# Side-chain changes in a minibinder against a Flavobacteriales DUF4377 protein

Target, a DUF4377 domain-containing protein from Flavobacteriales: MKRPLHVLVLVFSLSLFFSCDDVFDCLIFSKEPELPNKAFKLGSLNSYYYDEFDAEIKNEPRDNDYGYEFDIEGTLPIGIEAYSDFRTFYLEGIPEEAGEFTFTVYVYVDPPLNYNPDTDSYEEDMCLTWTSKAYTLFINP

Starting binder, 66 residues: SEEDKRQNALLRDAFIEAYNTSDDPAKKELFDRLYQEFKALEAAHPGSPEARAFRASLIEFFEENQ

The predicted pose of the binder on its target:
Amino acid sequence: MKRPLHVLVLVFSLSLFFSCDDVFDCLIFSKEPELPNKAFKLGSLNSYYYDEFDAEIKNEPRDNDYGYEFDIEGTLPIGIEAYSDFRTFYLEGIPEEAGEFTFTVYVYVDPPLNYNPDTDSYEEDMCLTWTSKAYTLFINP
Amino acid sequence: SEEDKRQNALLRDAFIEAYNTSDDPAKKELFDRLYQEFKALEAAHPGSPEARAFRASLIEFFEENQ
């Protein structure tokens, strides 16, 4: 049950004319998963390839307290597979195909419990628990 | 799995609501213990039928105690 105080906090925003208060709370104070702007290294046909990035949680120094799960859509060259380990996404293998390959990475996070001992209650400060970003891998012939 | 992710989110929300709503310290302690037992079971046996069954029972239990 939401208290009248939460309604009053929303009044401070200039968006009183909008019909969905939850969206503006999420936009202003949210911790949310983040995928980096990453330029994957240029690969070469038939040569071992490895590159990686870490997912992060925006506005959260405790990224390591979350669970992470990755998924991928799109194309990778034959011989390259996508893997994950904790909050690291990586591509690894020996590509058997040259060209330009585009794909989208999805990350889903499982936030830790956020206990407030002053109120003996658990708090929620994450509205979005997933995000996605498109990437490109180039493999030289 | 995607369904496991959705059900875990439901469990987390149901647990938090039940915990925050309760005025009984013994119930709060029980709710904490049950949630932590599920997390341990899932970590030890990801996606197992046992974990899925326990999760389903806990969702119902927490929803009844909100």

The site consisted of target strands and loops, with the acidic Glu69, Asp110, Asp120 and Glu124 set among the hydrophobic Tyr108, Pro111, Leu113 and Tyr122. The binder met it with two helices. Phe15, Ile16, Tyr19 and Tyr35 covered the Leu113–Tyr122 patch, while Lys5, Arg12, Lys28 and Lys39 formed salt bridges. Throughout, residues numbered below 50 belong to the binder, and those from 65 upward to the target.

All structures and outcomes here were computed, and none was tested experimentally. Each variant was built on the current lead, initially the starting binder, and compared with it.

## Phe15→His and Ile16→Leu

This pair was predicted to be very harmful. Both original residues, on the first helix, had rested against the target's Leu113 and Tyr122, and Ile16 also reached Glu124. The variant could not be placed reliably on the target. A more polar ring or a differently branched side chain may have disturbed this patch, but the two effects could not be separated.

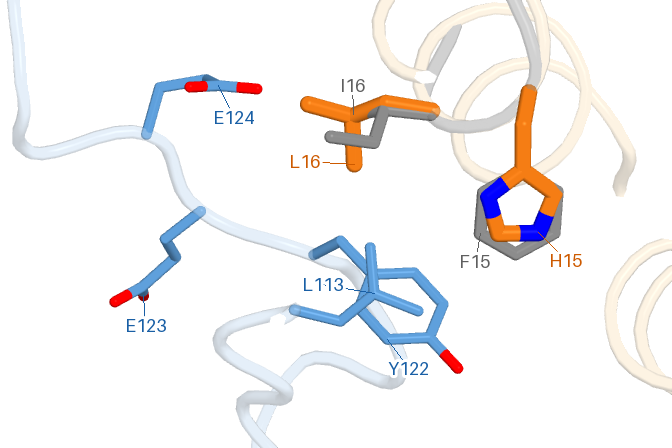
Phe15→His and Ile16→Leu laid onto the earlier pose near Leu113, Tyr122 and Glu124, with old side chains gray, new ones orange and target residues blue. Here and below, any dashes link polar atoms that lie close in one sampled model; the text follows the consensus of the predictions, so the two can differ.

## Ala43→Arg

The change was predicted to be helpful and became the current lead. Neither residue at this second-helix position held a consistent contact with the target, so contacts did not explain the gain. Added positive charge may have suited the acidic site.

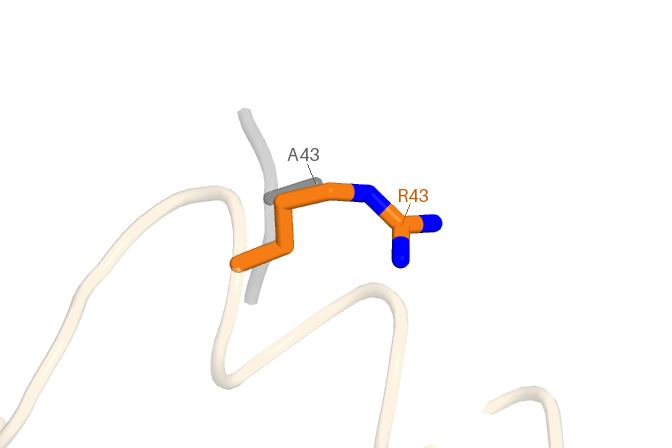
Ala43→Arg, with no target residue near enough to be drawn.

## Glu2→Leu and Lys5→Asn

Predicted to be very helpful, these changes at the start of the first helix were carried forward. Glu2 had only grazed the target's Tyr108, whereas Leu2 lay against both Tyr108 and Trp130. Asn5 gave up the lysine's salt bridge to Glu69 but hydrogen-bonded to the backbones of Val109 and Thr129 and to the Thr129 side chain. Ser1 also gained a backbone hydrogen bond to Glu69. Aromatic packing and the new polar network may both have contributed.

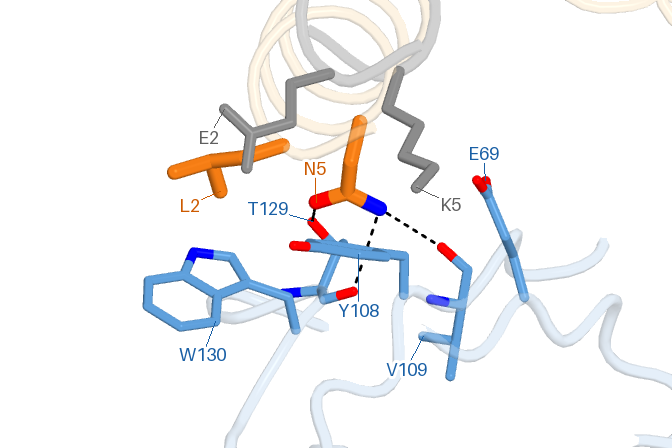
Glu2→Leu and Lys5→Asn with target Glu69, Tyr108, Val109, Thr129 and Trp130.

## Asn5→Asp and Arg12→His

Together these were predicted to be harmful. Asp5 lost the asparagine's hydrogen bonds and put a negative charge near the target's Glu69, and Leu2 left Trp130. Further along the helix, His12 still touched Pro111 but lacked the arginine's bond to the Pro112 backbone. Unlike an amide, a carboxylate cannot donate hydrogen bonds, which may explain part of the decline.

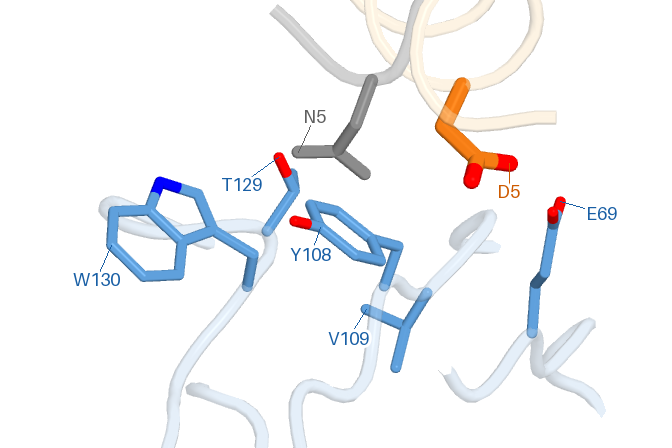
Asn5→Asp with target Glu69, Tyr108, Val109 and Thr129.

## Ile16→Leu and Lys28→Trp

The combination was predicted to be severely harmful, leaving no dependable binding pose. Ile16 had contacted the target's Leu113, Tyr122 and Glu124. Lys28, on the second helix, had held Asp120 through a salt bridge and a backbone hydrogen bond, and tryptophan could not supply that charge. Leu16 had now appeared in both variants without a pose, though never alone.

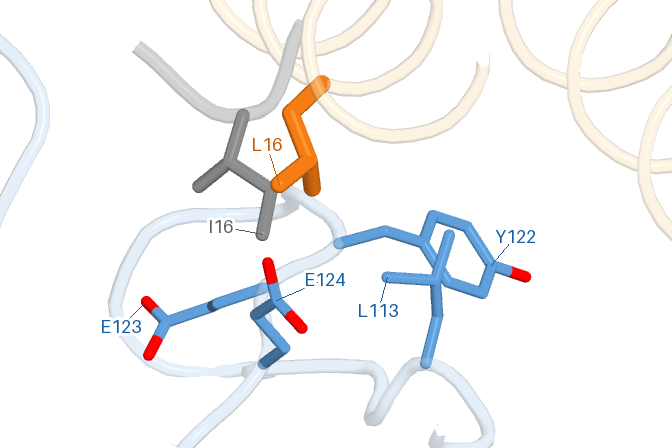
Ile16→Leu with target Leu113, Tyr122, Glu123 and Glu124.

## Leu2→Asn and Asp32→Ile

These changes were predicted to be harmless but no improvement, and were not kept. Asn2 retained the target's Tyr108 and lost Trp130. On the second helix, Ile32 exchanged the aspartate's hydrogen bond to Tyr122 for a marginal contact. Neither lost interaction appeared essential.

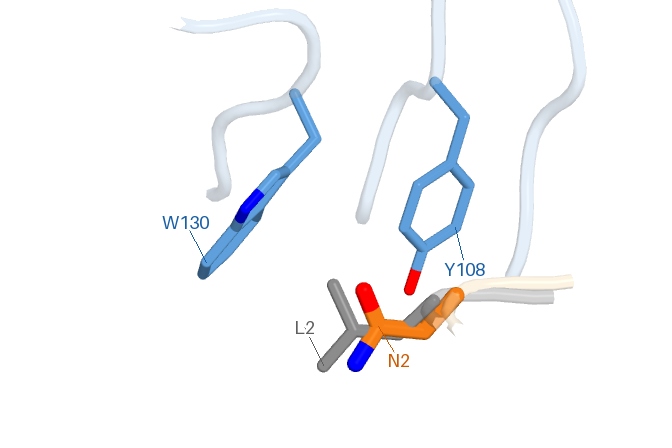
Leu2→Asn with target Tyr108 and Trp130.

## Asn5→Gln

Lengthening this side chain by one methylene was predicted to be harmful. Gln5 stayed against the target's Tyr108 but bonded to Glu69 instead of Val109 and Thr129, and Leu2 again lost Trp130. Since the amide was preserved, the result suggested that asparagine's reach mattered as well as its chemistry.

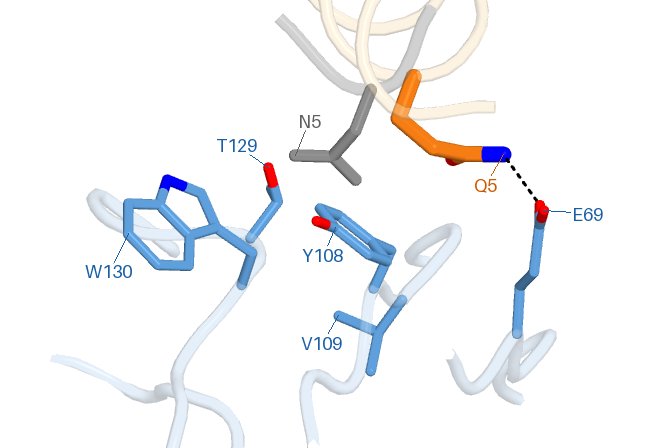
Asn5→Gln with target Glu69, Tyr108, Val109 and Thr129.

## Asp32→Leu and Lys39→Gln

This second-helix pair was predicted to be helpful and joined the current lead. Leu32 packed against the target's Tyr122 in place of a hydrogen bond. Gln39 traded a salt bridge with Asp110 for hydrogen bonds to Asp110 and the Pro111 backbone. Arg43 now engaged too, forming a salt bridge with Asp110 and bonding to the backbones of Asp65 and Asp110. The neutral glutamine may have freed Asp110 for the arginine, although neither change was tested alone.

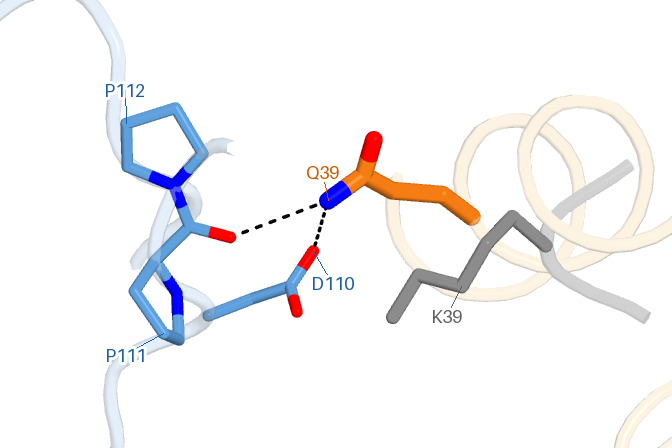
Lys39→Gln with target Asp110, Pro111 and Pro112.

## Lys28→Arg

The swap was predicted to be harmless, with no gain, so lysine stayed. Arg28 kept the salt bridge to the target's Asp120 without the backbone hydrogen bond, while Tyr19 lost its packing against Asp120 and Ser121. Either positive side chain seemed adequate here.

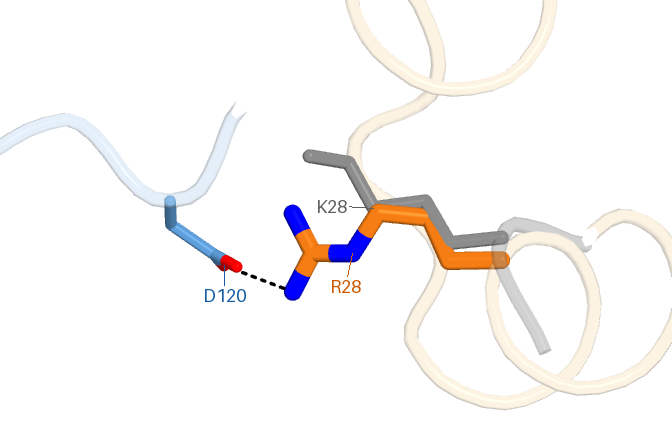
Lys28→Arg with target Asp120.

## Asn5→Thr and Gln39→Arg

Jointly, these were predicted to be very harmful. Thr5 kept only the contact with the target's Tyr108 and none of the hydrogen bonds. Arg39 formed a salt bridge with Asp110 and still bonded to Pro111, but Arg12 lost Glu124, Leu32 lost Tyr122 and Arg43 lost Asp65. The added salt bridge apparently could not offset these losses.

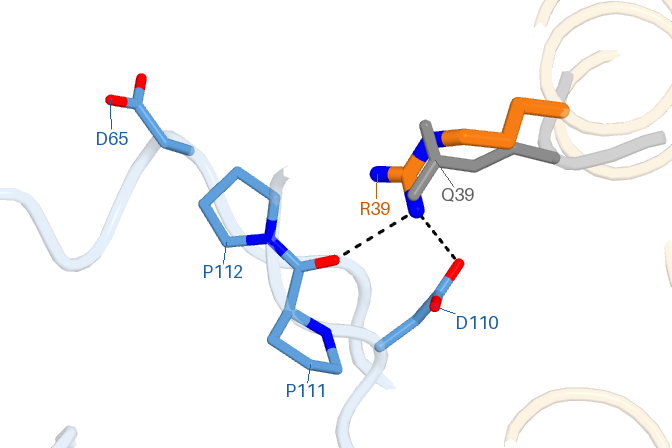
Gln39→Arg with target Asp65, Asp110, Pro111 and Pro112.

## Arg12→Tyr and Lys28→Ala

The pair was predicted to be severely harmful, and no trustworthy complex emerged. Arg12 had formed salt bridges with the target's Asp110 and Glu124, and Lys28 with Asp120. Removing both positive charges probably cost the binder important anchors on this acidic surface.

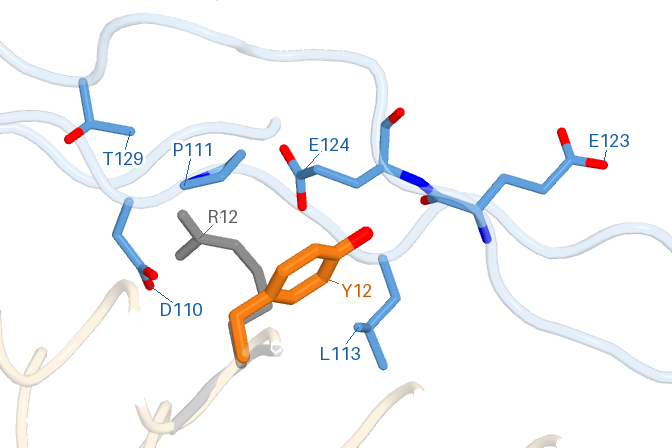
Arg12→Tyr laid onto the earlier pose near target Asp110, Pro111, Leu113 and Glu124.

## Ile16→Val and Arg43→Tyr

These changes were predicted to be harmful. Val16 touched the target's Tyr122 as isoleucine had. Tyr43, however, kept only a contact with Gly67, losing the arginine's packing against Tyr66, its backbone hydrogen bonds and its Asp110 salt bridge. Position 43 was therefore the likelier cause.

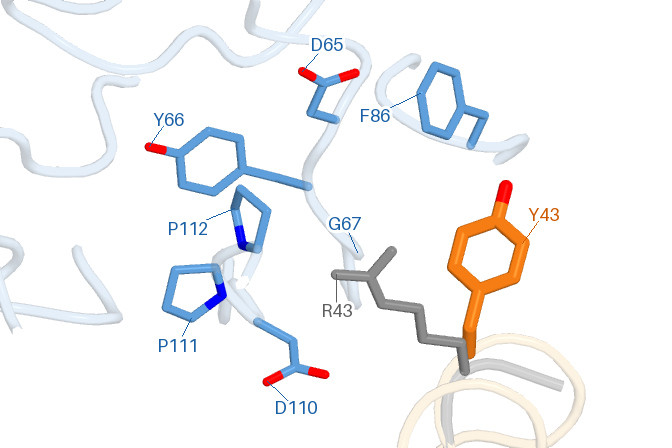
Arg43→Tyr with target Asp65, Tyr66, Gly67 and Asp110.

## Ile16→Arg and Glu42→Tyr

Predicted to be helpful, this variant became the current lead. Arg16 kept the contact with the target's Tyr122, extended along Glu123 and Glu124, and took over the Glu124 salt bridge from Arg12. On the second helix, Tyr42 replaced a negative charge near Glu69 with a hydrogen bond to it. Both changes plausibly improved the match to the acidic site, although binder Asp4 now lay near Glu69.

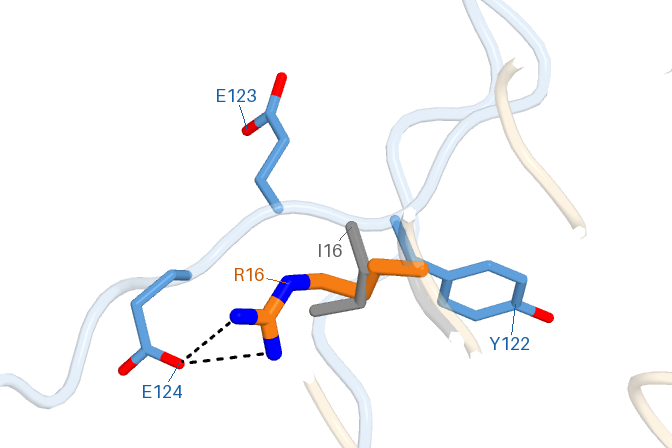
Ile16→Arg with target Tyr122, Glu123 and Glu124.

## Arg12→Lys

Although it preserved the charge, this change was predicted to be very harmful. Arg12 had paired with the target's Asp110 and rested on Pro111. Lys12 reached Asp110, Glu124, Leu113 and the Pro111 backbone, but the binder shifted, Leu2 left Trp130 and Asn5 lost its backbone hydrogen bonds. Arginine's length and flat guanidinium group may have held the first helix in register.

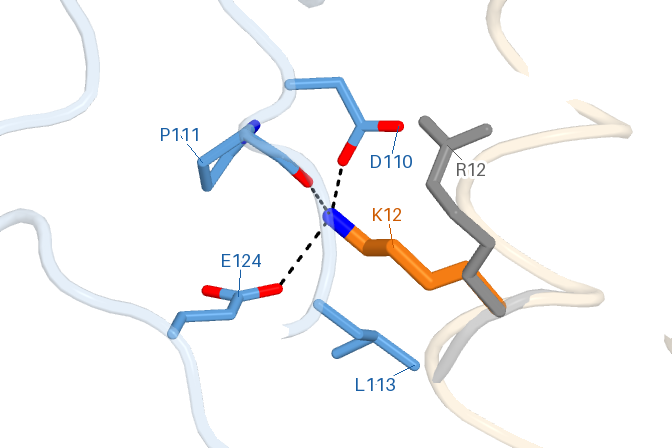
Arg12→Lys, with the earlier binder laid onto the new pose, near target Asp110, Pro111, Leu113 and Glu124.

## Leu2→Glu and Asn5→Lys

Restoring these starting residues was predicted to be very harmful. Glu2 made no lasting contact, and Lys5 returned to the target's Glu69 at the expense of the Val109 and Thr129 hydrogen bonds. The pose shifted, and Ser1 and Leu32 lost their contacts. The salt bridge again seemed a poor substitute for the packing and hydrogen bonds at this end.

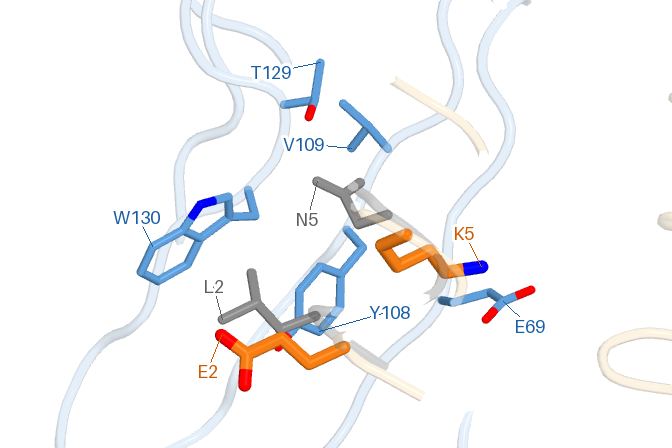
Leu2→Glu and Asn5→Lys with target Glu69, Tyr108, Val109, Thr129 and Trp130.

## Arg12→Leu and Arg43→Phe

These replacements were predicted to be very harmful. Leu12 still touched the target's Pro111, and Phe43 lay against Gly67 and Asp110. Both salt bridges to Asp110 disappeared, however, along with the backbone hydrogen bonds from positions 39 and 43. Hydrophobic contact alone appeared insufficient around this carboxylate.

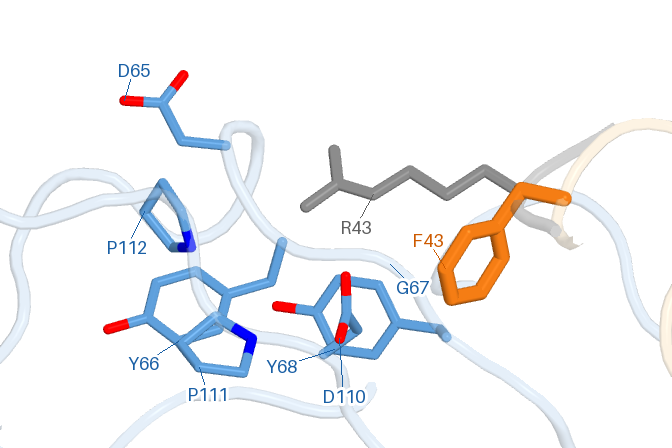
Arg43→Phe with target Asp65, Tyr66, Gly67 and Asp110.

## Ser1→Gly and Leu2→Lys

The changes were predicted to be harmless but offered no advantage, and were not kept. Gly1 preserved the hydrogen bond to the target's Glu69, which used only the binder's backbone. Lys2 lay against Tyr108 and Trp130 as leucine had, presumably through its aliphatic stem.

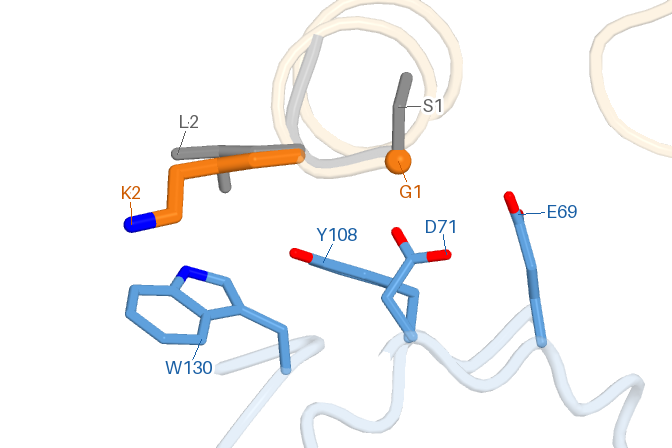
Ser1→Gly and Leu2→Lys with target Glu69, Tyr108 and Trp130.

## The final design and what the target favored

The best design overall was the Ile16→Arg and Glu42→Tyr variant, which also carried Glu2→Leu, Lys5→Asn, Asp32→Leu, Lys39→Gln and Ala43→Arg. It was predicted to be far better than the start, with a confidently modelled interface.

Final binder: SLEDNRQNALLRDAFREAYNTSDDPAKKELFLRLYQEFQALYRAHPGSPEARAFRASLIEFFEENQ

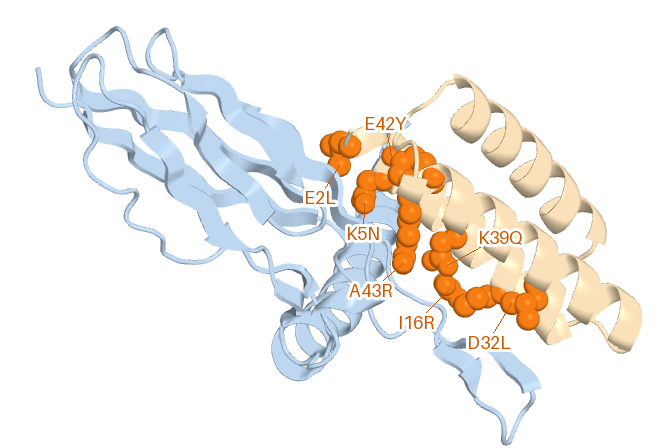
The final complex, with the target pale blue, the binder pale orange and side chains that differ from the start as orange spheres.

The predictions favored asparagine at binder position 5, bonded to the target's Val109 and Thr129, and arginine at position 12, beside Asp110 and Pro111. Every replacement of either fared worse, including the conservative Asn5→Gln and Arg12→Lys, each tested alone. Position 2 accepted leucine or lysine against Tyr108 and Trp130, and tolerated asparagine in one pairing.

Around the target's acidic residues, the predictions favored Arg43 and neutral Gln39 at Asp110, lysine or arginine at position 28 for Asp120, Arg16 at Glu124 and Tyr42 at Glu69. Phe15, Tyr19, Leu32 and Tyr35 covered the Leu113–Tyr122 patch. Much of this evidence came from paired changes, and Tyr19 and Tyr35 were never varied. With that caveat, the predictions argued against acidic residues near Glu69, leucine at position 16, uncharged replacements at positions 12, 28 and 43, and salt bridges gained at the cost of the Asn5 hydrogen bonds.